User: The target is a Clostridia protein containing the C-terminal domain of sporulation initiation factor Spo0A.

Target sequence: MNIVDRIYDALKTLGIRRTYKGYYYVADAVYLVMSDASMLLYISKDLYPKVARMHDTSINCVERNIRTIVSSCWQSEYVKNLELMAGIPLYRKPTSGEFIDILSSYLLVKRA

Starting nanobody: QVQLQESGGGLVQAGGSLRLSCAASGTDFSNGAFGWYRQAPGKERELVAGITRFGRTAYADSVKSRFTISRDNAKNTVYLQMNSLKPEDTAVYYCAAKEYDEDEFDYWGQGTQVTVSS

Co-folded model of the target and the binder:
């Protein structure tokens, strides 16, 4: 299975639609973090600038649109699926970095 | 406010092992991300290892496969297991913590000295 297709399937499981402006931002962020976990420790300094360059947009645009996706998922009926991917209960809304961590970690485990 | 206290440093011969501990006090340990930094004389402080809220780890290339970061949320403690130590690992080791989407580690311990003799 193509890793990019698996990322899109995970987003679908979370109710995240292609009509969200941040859809491809979060997909690319997850892809990058699957390859290099250190970007999870430097979201604004490493990860978001790289995603912004890939999409010829600003870092602030990437940040805002990923944050919107996280908030939408948290308030949706699909939040249970996010908790299942995390493998632990989520007692508060995850940060955008935590959301990306959950998805990337889930996909790395499932590839085995 | 998070407070961090390192322990487990000391003098060890090359090839030996040490385990550093970082006891965290304050709220919300299980929601934090943690890192171990080191600073040798005349050098910049560098990230050695980091661990996310959900247990994802990352390492500097110079310590990969020799060092292991872990966390025990029940004990509010972060560990750095250091194996196959080399004289160039000699440094003050600092535990650091951050919360939420901050890129910078906002909370720092006082440091513990690790000295590796040949």
């Amino acid at each position: 299975m193509n890793i990019v297709d698996r990322i899109y399937d995970a987003l679908k499981t979370l109710g995240i639609r292609r009509t969200y402006k941040g859809y491809y931002y979060v997909a690319d962020a997850v892809y990058l973090v699957m390859s290099d976990a250190s970007m999870l420790l430097y979201i604004s300094k490493d990860l978001y600038p790289k995603v912004a360059r890939m999409h010829d947009t600003s870092i602030n645009c990437v940040e805002r649109n990923i944050r919107t996706i996280v908030s939408s998922c948290w308030q949706s009926e699909y939040v249970k699926n996010l908790e299942l991917m995390a493998g632990i209960p989520l007692y508060r809304k995850p940060t955008s970095g935590e959301f990306i961590d959950i998805l990337s970690s889930y996909l790395l485990v499932k590839r085995a | 406010q998070v407070q961090l206290q390192e322990s487990g440093g000391g003098l060890v011969q090359a090839g030996g092992s040490l385990r550093l501990s970082c006891a965290a006090s304050g709220t919300d340990f299980s929601n934090g991300a943690f890192g171990w930094y080191r600073q040798a004389p005349g050098k910049e402080r560098e990230l050695v290892a980091g661990i996310t809220r959900f247990g994802r780890t990352a390492y500097a290339d110079s310590v990969k496969s020799r060092f292991t970061i872990s966390r025990d949320n029940a004990k509010n403690t972060v560990y750095l297991q250091m194996n196959s130590l080399k004289p160039e690992d000699t440094a003050v080791y600092y535990c650091a913590a951050k919360e939420y989407d901050e890129d910078e580690f906002d909370y720092w311990g006082q440091g513990t000295q690790v000295t590796v003799s040949s």

Reply: Every structure and outcome here is a computed prediction, with no binding measurement behind it.

User: Numbering each chain sequentially, the first replacement is T52R in the binder's CDR2. T52 rests against target L40 and D101 and hydrogen-bonds to the latter. What happens?

Reply: It is predicted to be severely damaging, so the starting design remains the current lead. The complex cannot be placed with confidence, which leaves no reliable new contacts to describe. Arginine may simply be too long for the space threonine occupies.

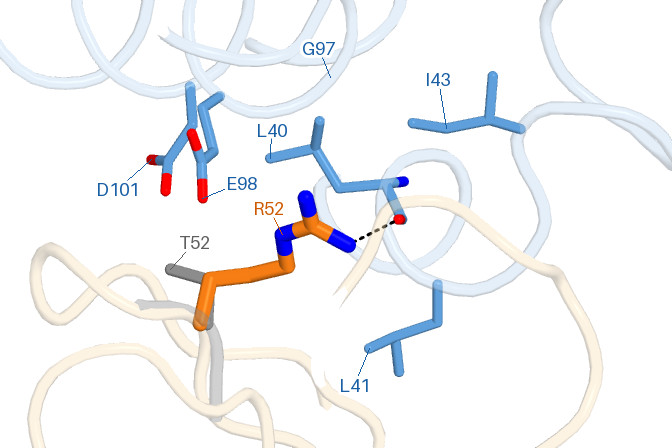
T52R is shown near target L40, L41 and D101, with the old side chain gray, the new one orange and target residues blue. Throughout, dashed lines are the polar contacts of just the one model drawn; the text follows the consensus of the predictions, so the two can differ.

User: What about R56F, also in CDR2? R56 lies against target V33, A37 and L40, and hydrogen-bonds to S104 and the V33 backbone.

Reply: This design ranks far lower than the current lead. Phenylalanine touches target V33, A37, L40, S104, S105 and L108, but makes neither hydrogen bond. Elsewhere, binder L47 loses target Y42. A rigid aromatic ring may suit this helical surface poorly, despite its wider contact.

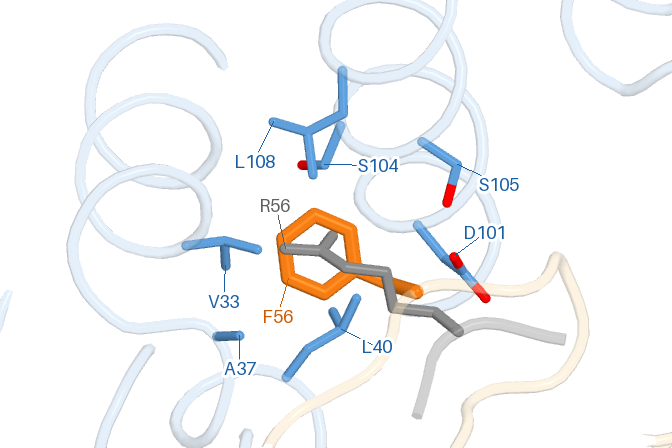
R56F is shown among target V33, A37, L40, S104 and L108.

User: CDR2's R53 forms a salt bridge with target E98 and sits near the positive charge of target R92. How does R53K fare?

Reply: It is predicted to be advantageous and becomes the current lead. Lysine keeps the salt bridge and also packs against target E98, while R92 stays close. The likely benefit is a snugger fit to the glutamate with the same charge.

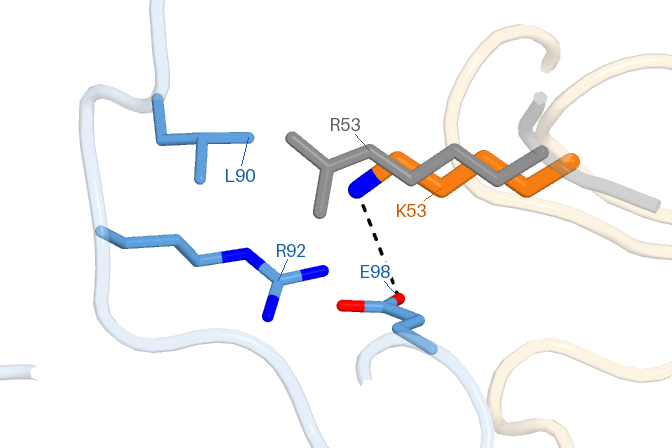
R53K appears beside target L90, R92 and E98.

User: And T52S? In the current lead, T52 touches target L40 and hydrogen-bonds to target D101.

Reply: That is expected to hurt greatly, and threonine stays. Serine preserves the hydrogen bond but loses the contact with target L40. The two side chains differ by only a methyl group, which probably fills space or holds the hydroxyl in a useful orientation.

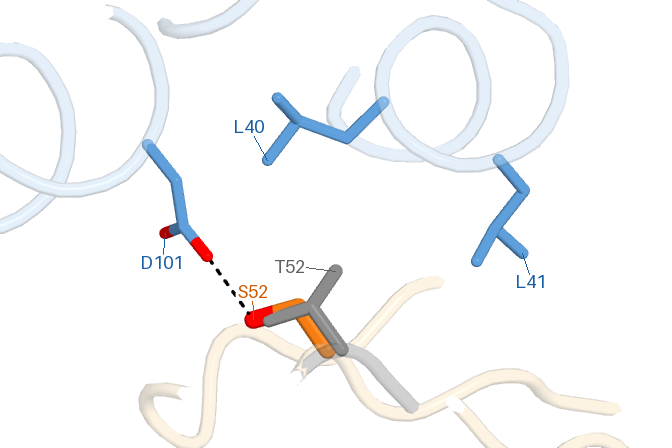
T52S is drawn with target L40, L41 and D101.

User: Next is G50Y+I51N+E102D. In CDR2, G50 grazes target L41 and I51 has no consistent partner. In CDR3, E102 hydrogen-bonds to the backbone of target G97.

Reply: The combination scores below the current lead and is dropped. Binder Y50 packs against target L41, binder N51 finds no partner, and the shorter D102 loses the backbone bond. Binder R56 also comes away from target L40. Crowding or the missing bond could be responsible, but the three effects cannot be separated.

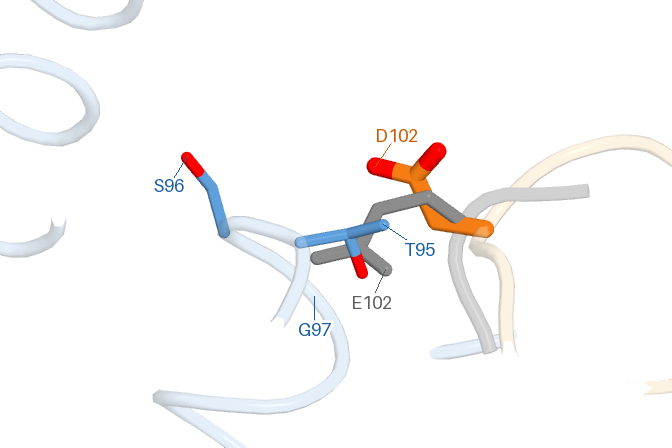
E102D is shown near target T95, S96 and G97, with the old binder overlaid on the new pose.

User: What does R56W do? Here R56 contacts target A37 and L40, with hydrogen bonds to S104 and the V33 backbone.

Reply: It is predicted to be damaging, so the current lead stands. Tryptophan covers target V33, M34, A37, L40, S104 and L108. It trades arginine's hydrogen bonds for one to the target's A37 backbone and one from its own backbone to target S105. Both aromatic replacements add contact yet rank lower, suggesting a mismatch of shape. Size alone cannot explain it, since the larger ring costs less.

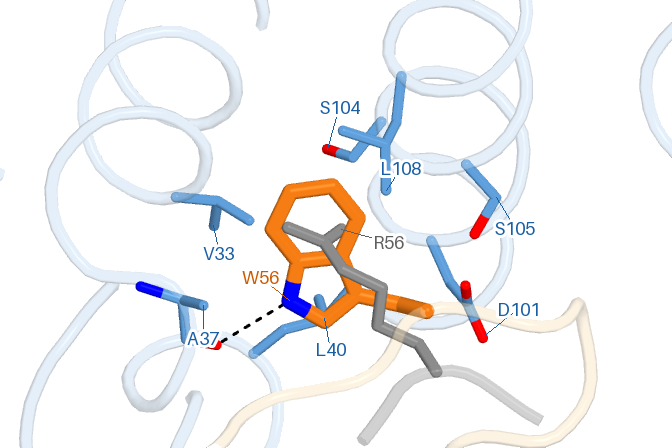
R56W appears with target V33, A37, L40, S104, S105 and L108.

User: How about G50L alone, where the glycine only brushes target L41?

Reply: This design ranks lower and is set aside. Leucine reaches target A37, S38 and L41, but binder T52 and R56 both lose target L40, and R56 loses its bond to target S104. A bulky side chain here may displace its neighbours, which would also fit the design containing G50Y.

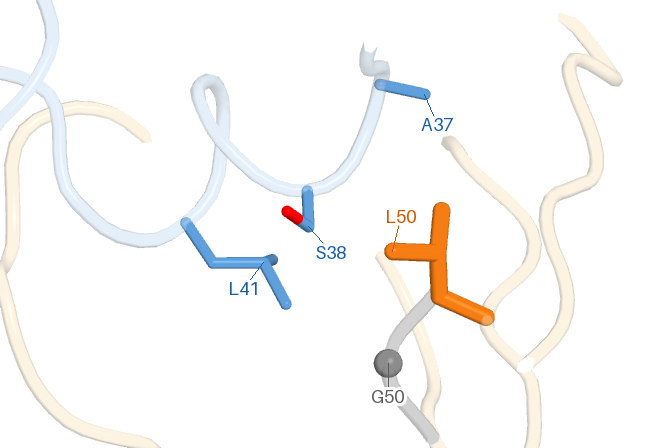
G50L is shown beside target A37, S38 and L41.

User: Consider F54Y+T57L in CDR2. F54 sits among target I88, E98, D101 and I102, while T57 makes only glancing contact with target A37.

Reply: The pair is expected to help, and both enter the current lead. Y54 retains the ring's contacts, adds target A86 and hydrogen-bonds to target E98, while its backbone bonds to target D101 and S105. L57 still hardly reaches the target. Tyrosine plausibly suits a hydrophobic patch with an acidic edge, though neither replacement is assessed alone.

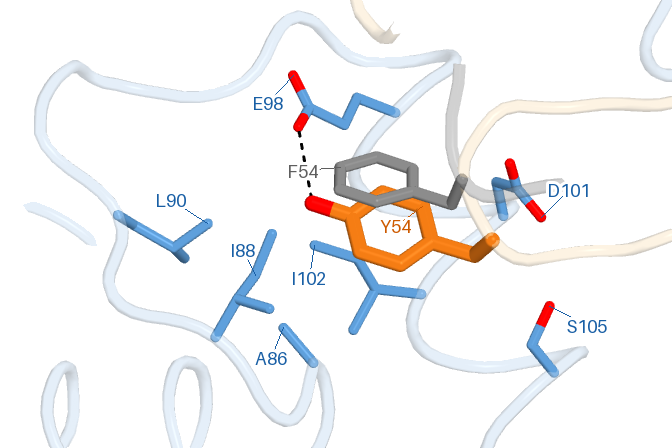
F54Y is drawn among target A86, I88, E98, D101, I102 and S105.

User: G32, in the binder's CDR1, has no lasting contact with the target. What comes of G32I?

Reply: It scores far below the current lead, so glycine stays. Isoleucine finds no target partner either, and some hydrogen bonds are gained and others lost elsewhere. The contacts do not explain so large a drop. Perhaps the loop needs glycine's small size or backbone freedom.

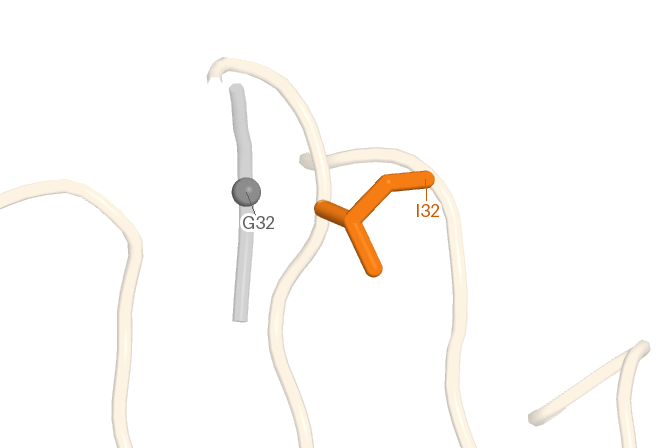
G32I is shown with no target residue near enough to draw.

User: What about S30R+N31V+F105W? In CDR1, S30 has no regular partner and N31 hydrogen-bonds to target R92. In CDR3, F105 leans on target Y42.

Reply: This design ranks higher, and all three replacements carry forward. W105 lies against target L41 and hydrogen-bonds to target Y42. Neither R30 nor V31 holds a target contact, but binder F29 now meets target R92. Tryptophan's ring NH offers a bond that phenylalanine cannot, which may contribute, although the CDR1 changes could matter as well.

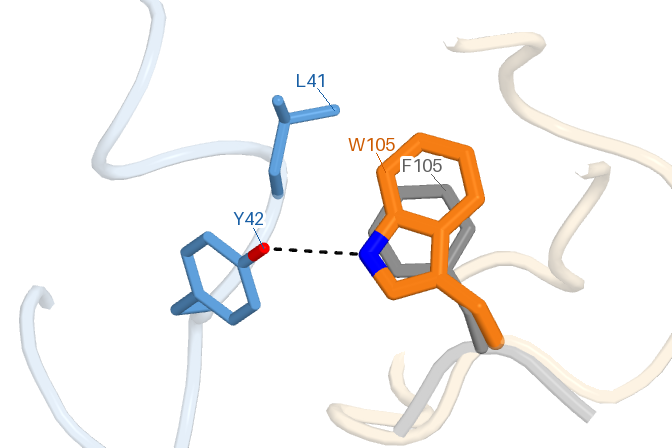
F105W appears next to target L41 and Y42.

User: Now R56L. The arginine currently touches target A37, S105 and L108 and still bonds to S104 and the V33 backbone.

Reply: Leucine is predicted to be advantageous and joins the current lead. It packs against target A37, D101, S104 and S105. Binder K53 gains a backbone hydrogen bond to target D101 and binder A58 meets target A37, though binder T52 loses target L40. Arginine's hydrogen bonds are therefore dispensable in this design. A compact aliphatic side chain may let CDR2 settle better than the rings do in their earlier backgrounds.

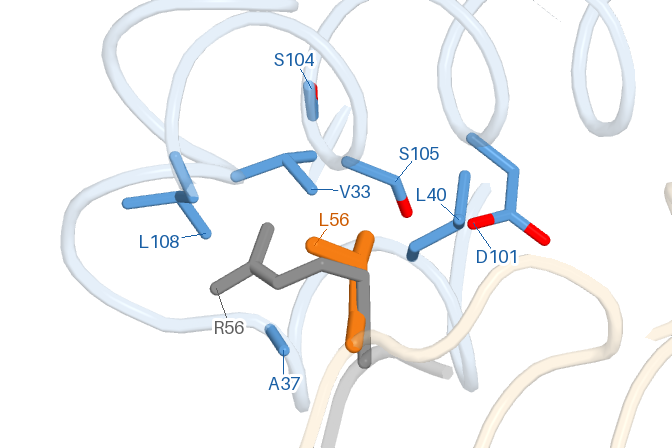
R56L is shown with target V33, A37, D101, S104 and S105.

User: CDR3's D103 contacts target Y42 and S44 and hydrogen-bonds to the target backbone at I43, S44 and K45. What is the effect of D103S?

Reply: It is expected to hurt and is not kept. Serine only skims target S44, and the backbone bonds disappear. So do the bonds from binder D101 to target T95 and binder W105 to target Y42. Aspartate's carboxylate probably caps the backbone NH groups at the start of a target helix, a job a short hydroxyl does less well.

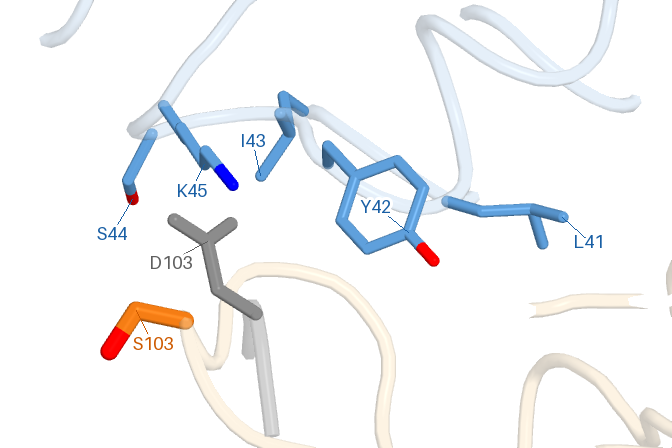
D103S is drawn alongside target Y42, I43, S44 and K45.

User: K53R+L56R+W105F restores three starting residues. K53 pairs with target E98 and bonds through its backbone to target D101. L56 touches target A37, D101, S104 and S105, and W105 engages target L41 and Y42. How does it compare?

Reply: It ranks lower, leaving the current lead in place. R53 has only faint contact with target E98 and D101, and F105 keeps target L41 without the bond to Y42. R56 recovers its bonds to target V33 and S104, apparently too little compensation. This agrees with the earlier gains, without showing which reversal costs most.

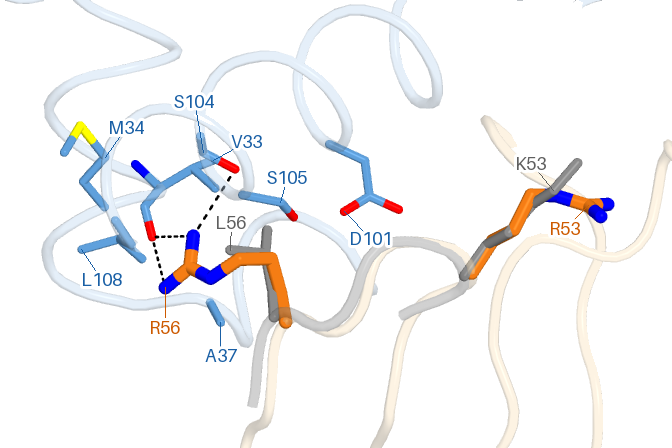
L56R+K53R is shown with target V33, A37, D101, S104, S105 and L108.

User: And F29I+T52S+W105Y? F29 rests on target R92, T52 touches and bonds to target D101, and W105 contacts target L41 and bonds to Y42.

Reply: Together they are predicted to be highly damaging, and none is retained. I29 loses target R92, S52 keeps only its hydrogen bond, and Y105 scarcely meets target L41. T52S is a likely contributor because it hurts badly alone, but the other two also give up contacts.

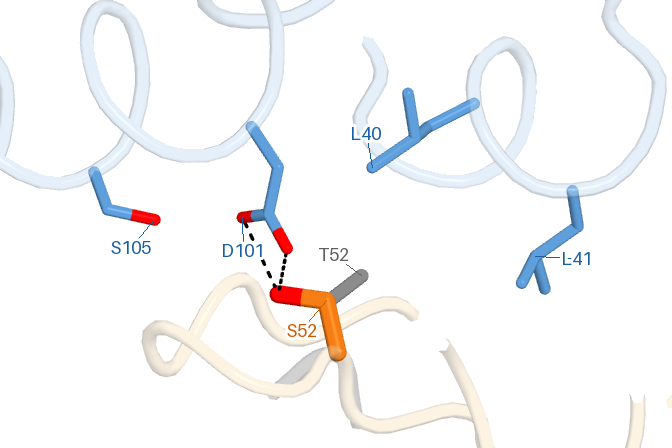
T52S appears with target L40, L41, D101 and S105.

User: What happens with just F29Y, at that CDR1 contact with target R92?

Reply: It is predicted to be tolerated, ranking about level with the current lead, which keeps F29. Tyrosine lies against target R92 as phenylalanine does. The ring seems to supply the contact, with the hydroxyl adding little.

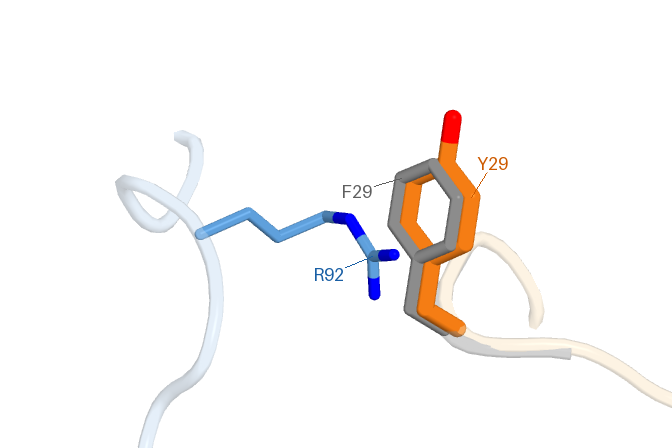
F29Y is shown beside target R92.

User: How does D103Y fare, replacing the aspartate that touches target Y42 and S44 and bonds to the backbone from I43 to K45?

Reply: The design scores far below the current lead and is discarded. Tyrosine contacts target S44 and K45 but makes none of those bonds. Binder K98 also loses its bond to the backbone of target L41, and binder L56 loses target A37 and D101. Added bulk may compound the loss of the carboxylate by disturbing the wider interface.

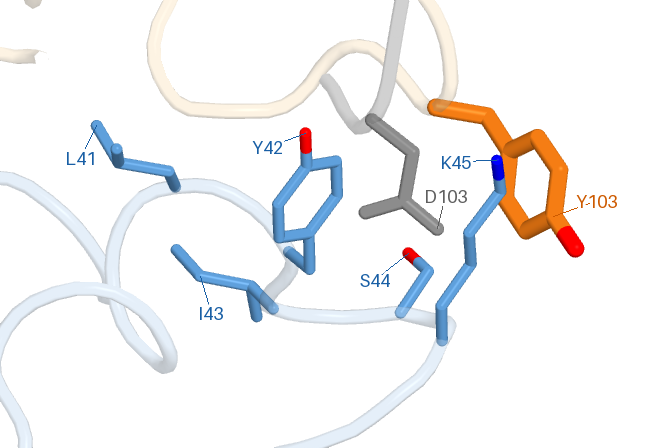
D103Y is drawn with target L41, Y42, I43, S44 and K45.

User: What about L56S+D103Q? L56 sits against target A37, D101, S104 and S105, and D103 holds that same stretch of target backbone.

Reply: This pair is expected to hurt greatly, so the current lead is unchanged. S56 exchanges leucine's packing for hydrogen bonds to target D101 and S105. Q103 touches target S44 and K45 without bonding to the backbone. The blame cannot be divided, but every replacement of D103 loses those bonds, suggesting that aspartate's length and charge suit the site.

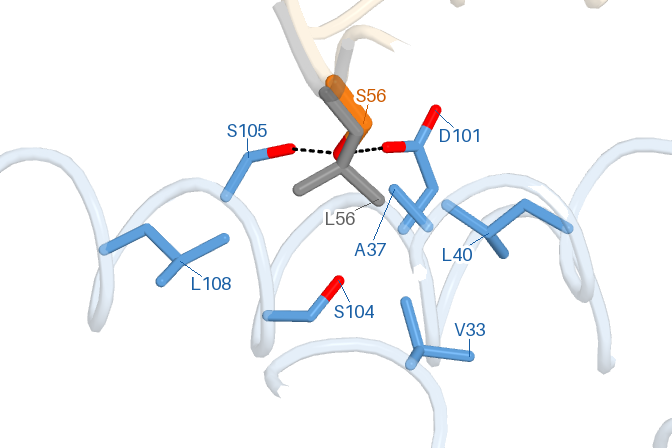
L56S appears among target A37, D101, S104 and S105.

User: Which design ranks highest overall?

Reply: The one carrying S30R+N31V+R53K+F54Y+R56L+T57L+F105W. It scores far above the starting nanobody, and its interface is predicted with confidence.

Its sequence: QVQLQESGGGLVQAGGSLRLSCAASGTDFRVGAFGWYRQAPGKERELVAGITKYGLLAYADSVKSRFTISRDNAKNTVYLQMNSLKPEDTAVYYCAAKEYDEDEWDYWGQGTQVTVSS

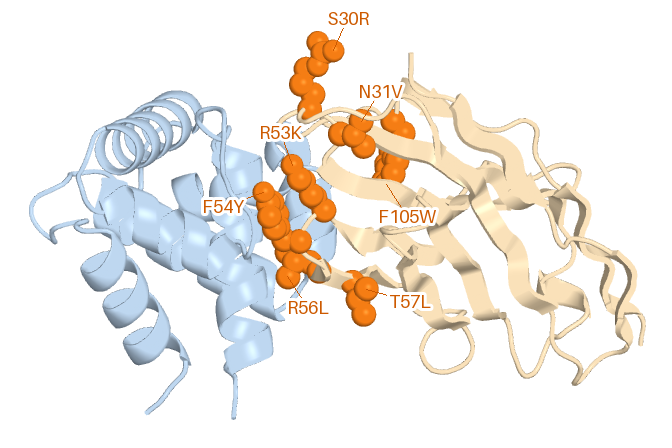
The whole final complex is shown with the target pale blue, the binder pale orange and side chains that differ from the start as orange spheres.

User: What does this target want from a binder?

Reply: The predictions favor a CDR2 fitted closely to the helix bearing target E98, D101 and S105. That means binder T52 bonding to target D101, K53 pairing with target E98, and a compact hydrophobic L56. Binder Y54 adds a ring against target I88 and I102 and a hydrogen bond to target E98, though its benefit is seen only together with T57L.

In CDR3, they favor D103 on the target backbone from I43 to K45. Target L41 and Y42 are held by binder K98, framework Y37 and W105, the last also introduced as part of a group. Binder Y100 and D101, neither of them varied, cover the area around target G97. In CDR1, either phenylalanine or tyrosine at 29 serves against target R92.

The predictions argue against serine or arginine at binder position 52, aromatic rings at 56, bulk in place of G32 or G50, and giving up aspartate at 103. They reward a side chain that fits while preserving the key polar contacts more than one that merely touches more of the target.